What is the target here? It is a type II toxin-antitoxin system toxin of the RelE/ParE family, from Xanthomonadaceae. In bacteria, toxins of this family are typically held in check by a partner antitoxin. The sequence shown may be one domain of the full protein.

Target sequence: MTALEFHPEALAEFESAVRHYEQQQTGLGGRFATAVEAAITSVLDAPLTWPILERDVRRRLTRVFPYAILYSVESETILVLAIMHCHQKPGYWLSRAGA

What is being changed? The binder is an 84-residue minibinder whose contacts come from two helices. Both the structures and the binding outcomes described here are computed, not measured, so whether any design really binds is unknown.

Starting design: QQEDEEEEEEEELILLYILRFMRFLIKVYKKKLKKYKEWLKENGGDDEEDRKKYKRLQKRAWRAKKEQKKLLKELRKEKKKKKQ

Predicted complex (target, then binder):
């Protein structure tokens, strides 16, 4: 049985992205949230299916939006490390991984 | 004035979307907690490792509900601004 945990900075990134998209167009923040929920659900359904990006961190892209769910799978926990915009510098989230 | 009202409506919608996401997370956490509690019924649940696992699952659910309550307070404050 695998539990889900969100790094506080990943949750903050989600909230910031929702605000960003809603400021662009009414309702777009809601569509972004739906896309993230779907991506997280797919990670929960098959945590080991999605490609390894670096070390033990995996990446699941959201549909339509240029964001990815970065997560690690440890024995009984899926830890979401980042809700990352694809144009951000690779590896900024490595300190969150707890090596 | 029109920009102020649009910003208040926008903030309300942002809070509603974040609240929806928190409800999604709470649902996920409760499902995992329920499955683990059922497992413990069959296996006694007196082991120290089992207690740690159950406590971690409870803590995740509690944190999500606490954040949801905080966001609900923020939403109520935003709705009061619209009445003024």
């Amino acid at each position: 049985m695998t539990a889900l945990e969100f790094h506080p900075e990943a949750l903050a990134e989600f909230e910031s992205a929702v605000r960003h998209y809603e400021q662009q167009q009414t309702g777009l923040g809601g569509r972004f949230a739906t896309a993230v929920e779907a991506a997280i659900t797919s990670v929960l359904d098959a945590p080991l299916t999605w490609p390894i990006l670096e070390r033990d961190v995996r990446r699941r892209l959201t549909r339509v939006f240029p964001y990815a769910i970065l997560y690690s799978v440890e024995s009984e926990t899926i830890l979401v490390l980042a809700i990352m915009h694809c144009h951000q510098k690779p590896g900024y989230w490595l300190s969150r991984a707890g090596a | 004035q029109q920009e102020d009202e649009e910003e208040e409506e926008e903030e309300e919608l942002i809070l509603l979307y974040i609240l929806r996401f928190m409800r999604f997370l709470i649902k996920v956490y409760k499902k995992k907690l329920k499955k683990y509690k059922e497992w413990l019924k069959e296996n006694g649940g007196d082991d120290e490792e089992d207690r740690k696992k159950y406590k971690r699952l409870q803590k995740r659910a509690w944190r999500a509900k606490k954040e949801q309550k905080k966001l609900l307070k923020e939403l109520r404050k935003e709705k009061k601004k619209k009445k003024q």

What does the site look like? The target offers a greasy patch, with F6, L11, F14, V36, I40 and L44 among its members, ringed by charged residues: acidic E5, E15, E22, E37 and E76, and basic R19. In the starting design, helix 1 of the binder covers most of this. Its F21 sits against F6, L11, F14, V36, E37 and I40, its E11 pairs with R19, and its R20 pairs with E37. Helix 2 reaches the target's edge, where binder K53 meets E76 and binder R60 meets E5.

What happens when K32, near the target's first residues, becomes threonine and R60 on helix 2 becomes glutamine? The K32T/R60Q variant is predicted to bind better than the start, and both edits carry forward. K32 lies over M1 and T2 and bonds to the backbone of T2; T32 rests on A3 instead. R60 has a salt bridge with E5 and a hydrogen bond to T77, while Q60 bonds to the backbone of L4 and F6. Binder R56 now forms the salt bridge with E5, so a plausible reading is that the charge pairing survives while Q60 adds polar contacts of its own.

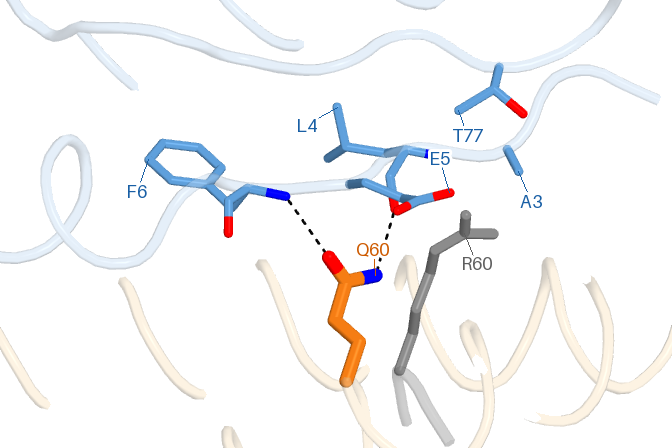
Close-up of R60Q near target residues A3, L4, E5, F6 and T77, with the old side chain in gray, the new one in orange and the target in blue. Dashes in these pictures mark polar contacts in a single prediction; a bond that most other predictions lack is treated as absent in the text.

Does the upper part of helix 1 accept E10T/Y17N/K34R? The calculation sees no real difference, and the best design so far stays as it is. T10 keeps the contacts of E10 with E22 and Q23. Y17 lies across V18, E22, G29 and G30, whereas the smaller N17 only grazes that surface. Residue 34 has no steady target contact in either form. The lost tyrosine contacts may simply contribute little to the prediction.

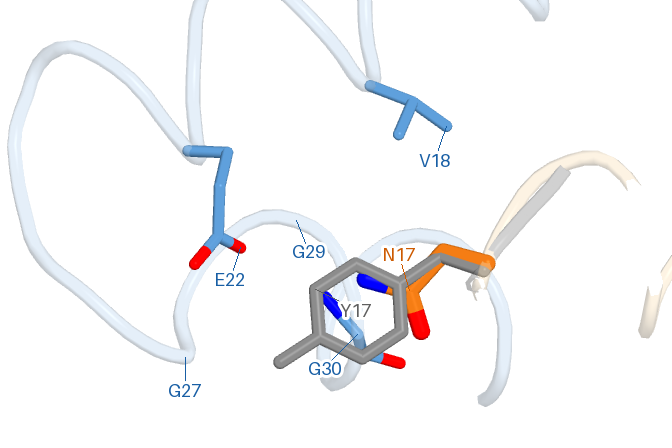
Close-up of Y17N beside target residues V18, E22, G27, G29 and G30.

What if E11 becomes phenylalanine, K31 isoleucine and L57 tyrosine? This variant, E11F/K31I/L57Y, comes out behind in the prediction and is set aside. F11 still lies against R19 but cannot form the salt bridge that E11 makes. K31 has only a faint contact with M1, and I31 has none. Y57 keeps the contact with A3 and gains a hydrogen bond to T77. Losing the charge pair with R19 is a likely cost, though the three edits are not separated.

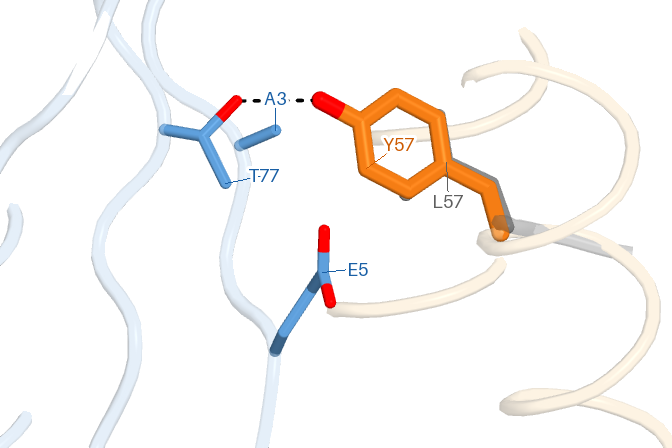
Close-up of L57Y with target residues A3, E5 and T77.

How does the design respond to Y17T/V28I/K35Q/L71Y, three edits on helix 1 and one on helix 2? Predicted affinity rises, and all four edits join the best design so far. T17 touches only V18, fewer residues than Y17 does. I28 covers L4 and L44 just as V28 does, and Q35 has a lighter contact with M1 than K35. The clearest addition is Y71, which lies against E15 and hydrogen-bonds to it where L71 has no steady contact. That new polar contact may help, but the gain belongs to the group.

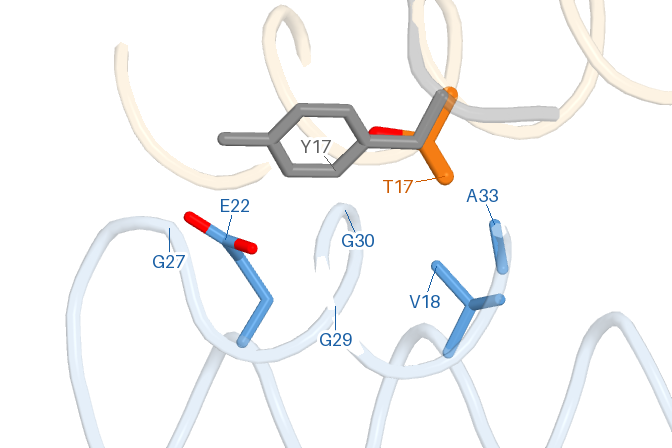
Close-up of Y17T with target residues V18, E22, G27, G29, G30 and A33.

Does putting the tyrosine back at position 17, together with L19I, E48K and K53I, change the picture? The T17Y/L19I/E48K/K53I variant is neither favored nor disfavored by the calculation, so the best design so far is kept. Y17 recovers its contacts with V18, E22, G29 and G30. Residues 19 and 48 have no steady target contact before or after, and I53 gives up the slight touches K53 has with M1, S75 and E76. The wider tyrosine surface seems to bring no clear predicted benefit here.

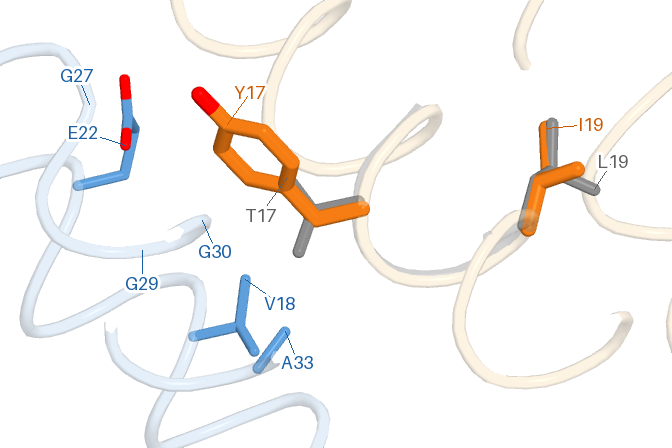
Close-up of T17Y and L19I with target residues V18, E22, G27, G29, G30 and A33.

Can Y36L/Q60Y improve the contacts with the target's edge? Predicted binding is essentially unchanged, and neither edit is adopted. L36 rests on M1 as Y36 does. Q60 hydrogen-bonds to the backbone of L4; Y60 loses that bond and lies against E5 and F6 instead. One kind of contact appears to stand in for the other.

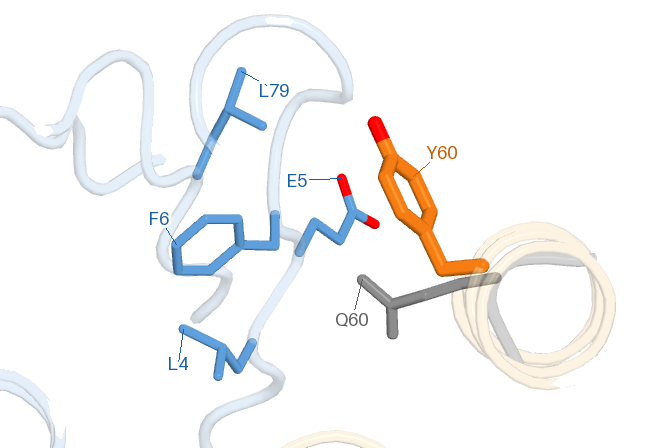
Close-up of Q60Y with target residues L4, E5, F6 and L79.

What follows from E10F/F24Y/I28T/R56A, which touches both helices? The variant is predicted to bind worse, and the best design so far stands. Y24 keeps F24's contacts with E37 and I40 and adds hydrogen bonds to T41 and to the backbone of E37 and T41. Elsewhere, contacts shrink: F10 keeps E22 but not Q23, T28 hardly meets L4 and L44, and A56 cannot make R56's salt bridge with E5. The lost greasy and charged contacts probably outweigh the new hydrogen bonds, though no single edit can be blamed.

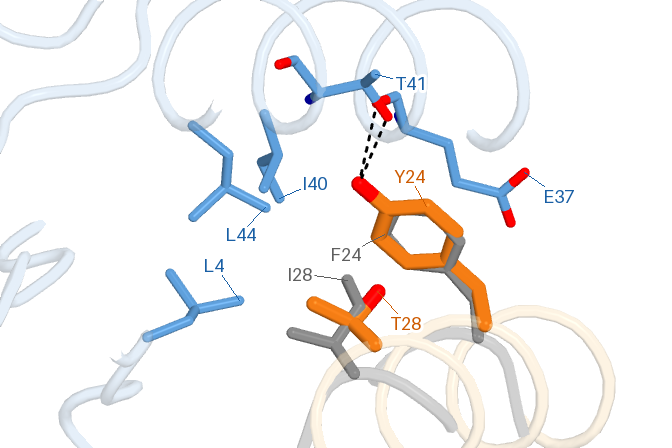
Close-up of F24Y and I28T with target residues L4, E37, I40, T41 and L44.

Is there anything to gain from E8L/L13A/L16Q/T17Y along the start of helix 1? The prediction comes out level, so these edits are dropped. Positions 8 and 16 have no steady target contact in either form. A13 has less hold on E22 than L13, while Y17 again spreads over V18, E22, G29 and G30. The small loss and the wider contact may roughly cancel.

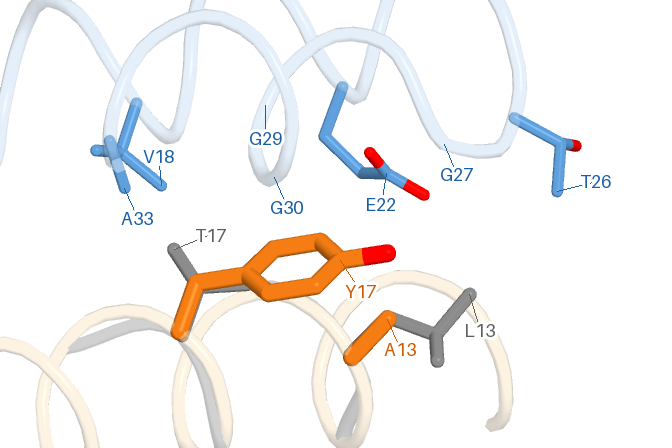
Close-up of T17Y and L13A with target residues V18, E22, T26, G27, G29, G30 and A33.

What do L25M on helix 1 and K53R on helix 2 do as a pair? Predicted affinity hardly moves, and the best design so far remains. M25 keeps the contact with F6 and adds L11. R53 lies against E76 and hydrogen-bonds to its backbone and to T77, more than K53 manages. Meanwhile Y71 loses its packing against E15, which may offset part of the gain.

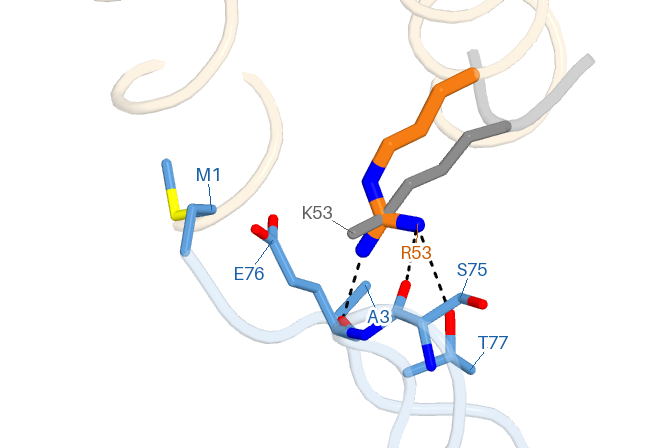
Close-up of K53R with target residues M1, A3, S75, E76 and T77.

Would E10H/L13R suit the acidic surface around E22? The calculation again finds no meaningful change, and both edits are left out. H10 has only light contact with E22 and T26, in place of E10's firmer contacts with E22 and Q23. R13 gains a salt bridge with E22 and also meets T26. The opposite charge suits E22, yet the contacts do not show why it fails to raise the prediction.

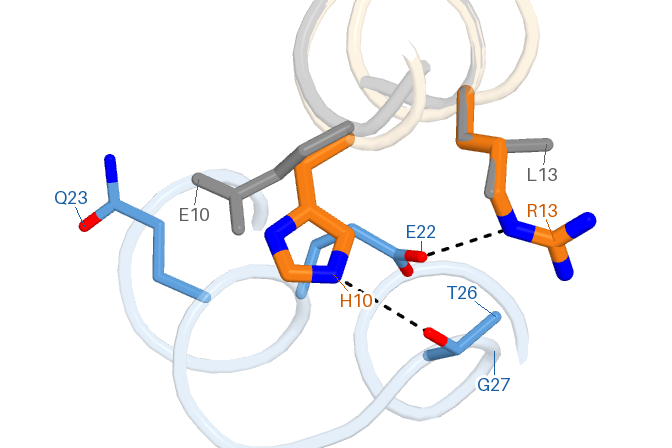
Close-up of L13R and E10H with target residues E22, Q23, T26 and G27.

How does the center of the interface take L13N/R20Y/F21H/Y71N? The variant is strongly disfavored by the calculation, far behind the best design so far, which is kept. F21 fills the patch formed by F6, F14, V36, E37 and I40; H21 meets L11, F14 and E15 instead. Y20 settles on V18, G29 and G30, N13 still touches E22, and N71 loses the contacts with E15. The whole binder shifts, and E11 loses its salt bridge with R19. The more polar histidine is probably a poor filler for a greasy patch, but four edits share the result.

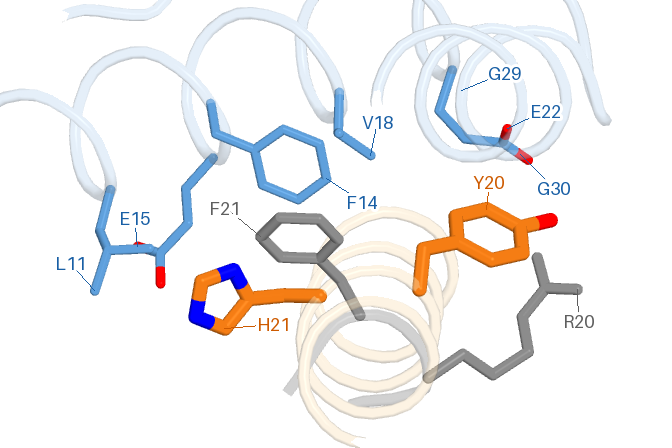
Close-up of F21H and R20Y with target residues L11, F14, E15, V18, E22, G29 and G30.

What about E11R/F21I/I28L/R56W, with another greasy residue at position 21? Predicted binding is far weaker, and the best design so far is unchanged. The model gives no reliable placement for this variant, so its new contacts cannot be read. The edits do remove E11's salt bridge with R19 and R56's with E5, and R11 would bring a positive charge toward the positive R19. That may contribute, but the cause remains open.

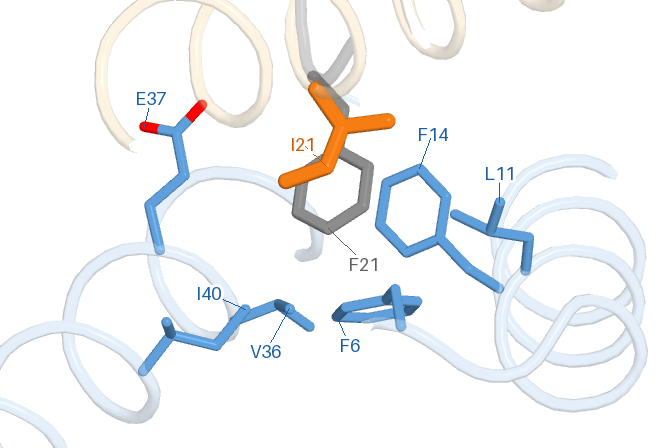
Close-up of F21I with target residues F6, L11, F14, V36, E37 and I40.

And if E11 is shortened to aspartate while F21 becomes proline? E11D/F21P falls far behind in the prediction, and neither edit is kept. D11 has no steady contact with the target, so the link to R19 is gone despite the retained negative charge. P21 touches only F14 out of the five residues F21 reaches. The binder also shifts, and I14 leaves R19 and E22. Proline fits poorly inside a helix and is smaller than phenylalanine, a likely part of the trouble.

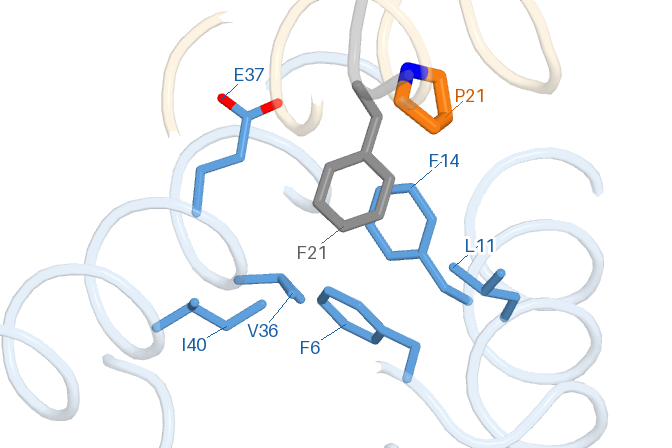
Close-up of F21P with target residues F6, L11, F14, V36, E37 and I40.

Does valine serve at position 21 when E10L and I14Q come with it? The E10L/I14Q/F21V variant is predicted to bind worse, so the best design so far holds. L10 keeps the contacts with E22 and Q23. Q14 still lies against R19 and E22 and adds hydrogen bonds to R19's side chain and backbone. V21, however, reaches only F14. Its smaller side chain probably leaves much of the greasy patch uncovered, though the edits are not tested apart.

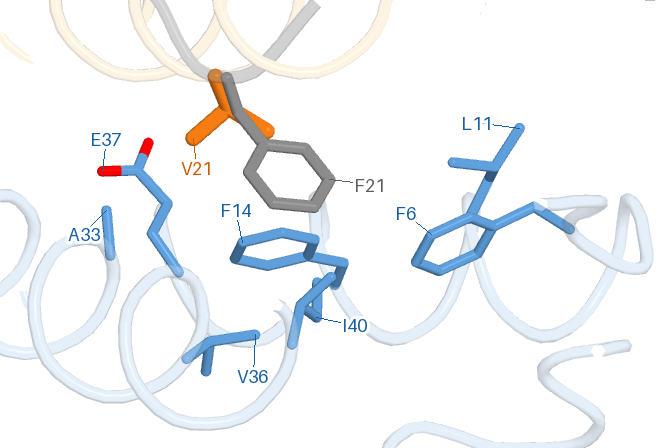
Close-up of F21V with target residues F6, L11, F14, A33, V36, E37 and I40.

And how does the same valine fare beside E10D and R20L? This time, E10D/R20L/F21V comes out about even in the prediction, and nothing is carried forward. V21 meets F14 and E15, L20 lies on V18 and G30, and D10 has no steady contact. The binder shifts: E11 loses R19, while L13 gains R19 and Q23 and L16 gains E22. New greasy contacts may make up for those lost, so valine's cost seems to depend on its surroundings.

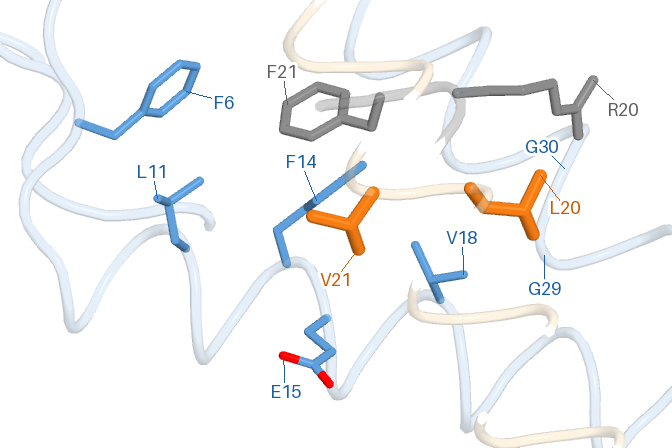
Close-up of F21V and R20L with target residues F6, L11, F14, E15, V18, G29 and G30.

Can E11 give up its charge, as in E11Q/L13M/Y71N? The calculation rates this variant about equal to the best design so far, which stays. Q11 replaces the salt bridge with a hydrogen bond to R19, and M13 keeps L13's contact with E22. N71 loses both the packing and the hydrogen bond that Y71 has with E15. A polar link to R19 may be enough at position 11, even without the charge.

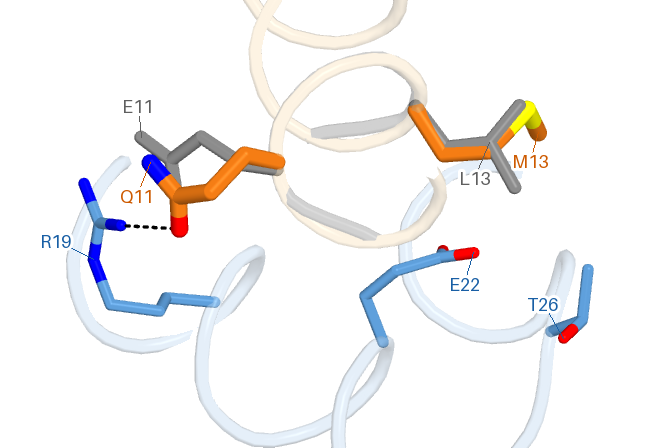
Close-up of L13M and E11Q with target residues R19, E22 and T26.

What does L13G/D50R/K53I do, with two of its edits on helix 2 near E76? Predicted binding is stronger, and all three edits enter the best design so far. G13 hardly touches E22. D50 has no steady contact, but R50 forms a salt bridge with E76 and lies over M1, while I53 rests on T77. Nearby, Y36 gains a hydrogen bond to E76, W39 meets M1 and L57 meets A3. Placing a positive charge by the acidic E76 is a plausible source of the gain, though the edits are not isolated.

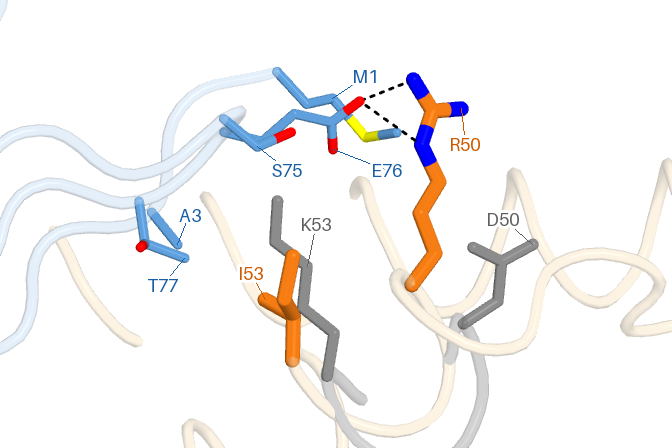
Close-up of K53I and D50R with target residues M1, A3, S75, E76 and T77.

How does this design take F24P/L25I/Q35E, all on helix 1? Predicted affinity falls sharply, and the three edits are rejected. F24 lies against E37 and I40; P24 has no steady contact. I25 still covers F6 and E35 still rests on M1, but R20 loses its salt bridge with E37 and its hydrogen bonds to T34 and the backbone of G30. Proline's poor fit within a helix is the likeliest culprit.

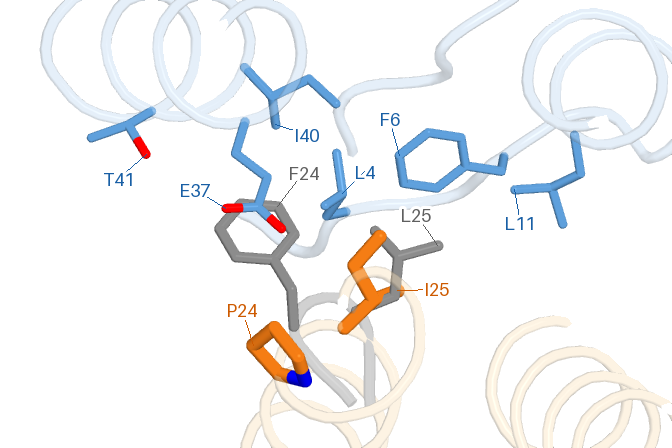
Close-up of L25I and F24P with target residues L4, F6, L11, E37, I40 and T41.

Which design is the overall best? It is the start plus L13G, Y17T, V28I, K32T, K35Q, D50R, K53I, R60Q and L71Y, and it is predicted to bind far better than the start.

Final design: QQEDEEEEEEEEGILLTILRFMRFLIKIYKKTLKQYKEWLKENGGDDEERRKIYKRLQKQAWRAKKEQKKYLKELRKEKKKKKQ

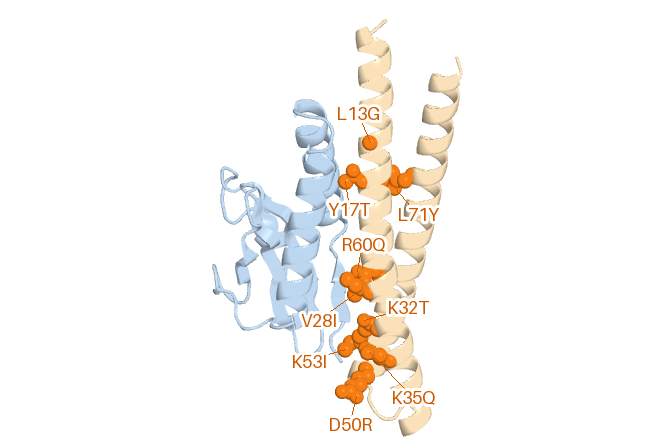
The whole final complex, with the target in pale blue, the binder in pale orange and the side chains that differ from the start as orange spheres.

What, then, does this target want from a binder? The predictions favor a greasy core on helix 1. F21 covers F6, F14, V36, E37 and I40, with F24, L25 and I28 beside it. Histidine, isoleucine and proline at position 21 all appear in variants that fall far behind, while valine appears in one that is worse and one that is level, always alongside other edits. Large and aromatic is therefore the safer choice there, not a proven need. Proline within this helix is best avoided.

Around that core, the predictions favor matched charge and polarity. Position 11 does well with a side chain that reaches R19: glutamate does, and glutamine holds level, while variants with phenylalanine, aspartate or arginine lose ground. On helix 2, arginines at 50 and 56 pair with E76 and E5, and Q60 bonds to the backbone of L4 and F6. Y71 can bond to E15, but a variant without it comes out level, so it looks helpful rather than essential.

Where is there freedom? Position 17 takes tyrosine or threonine with little predicted difference, and position 13 accepts several side chains, so wider contact there does not reliably pay. The predictions favor keeping the greasy core and the charge pairs intact, and exploring at the edges.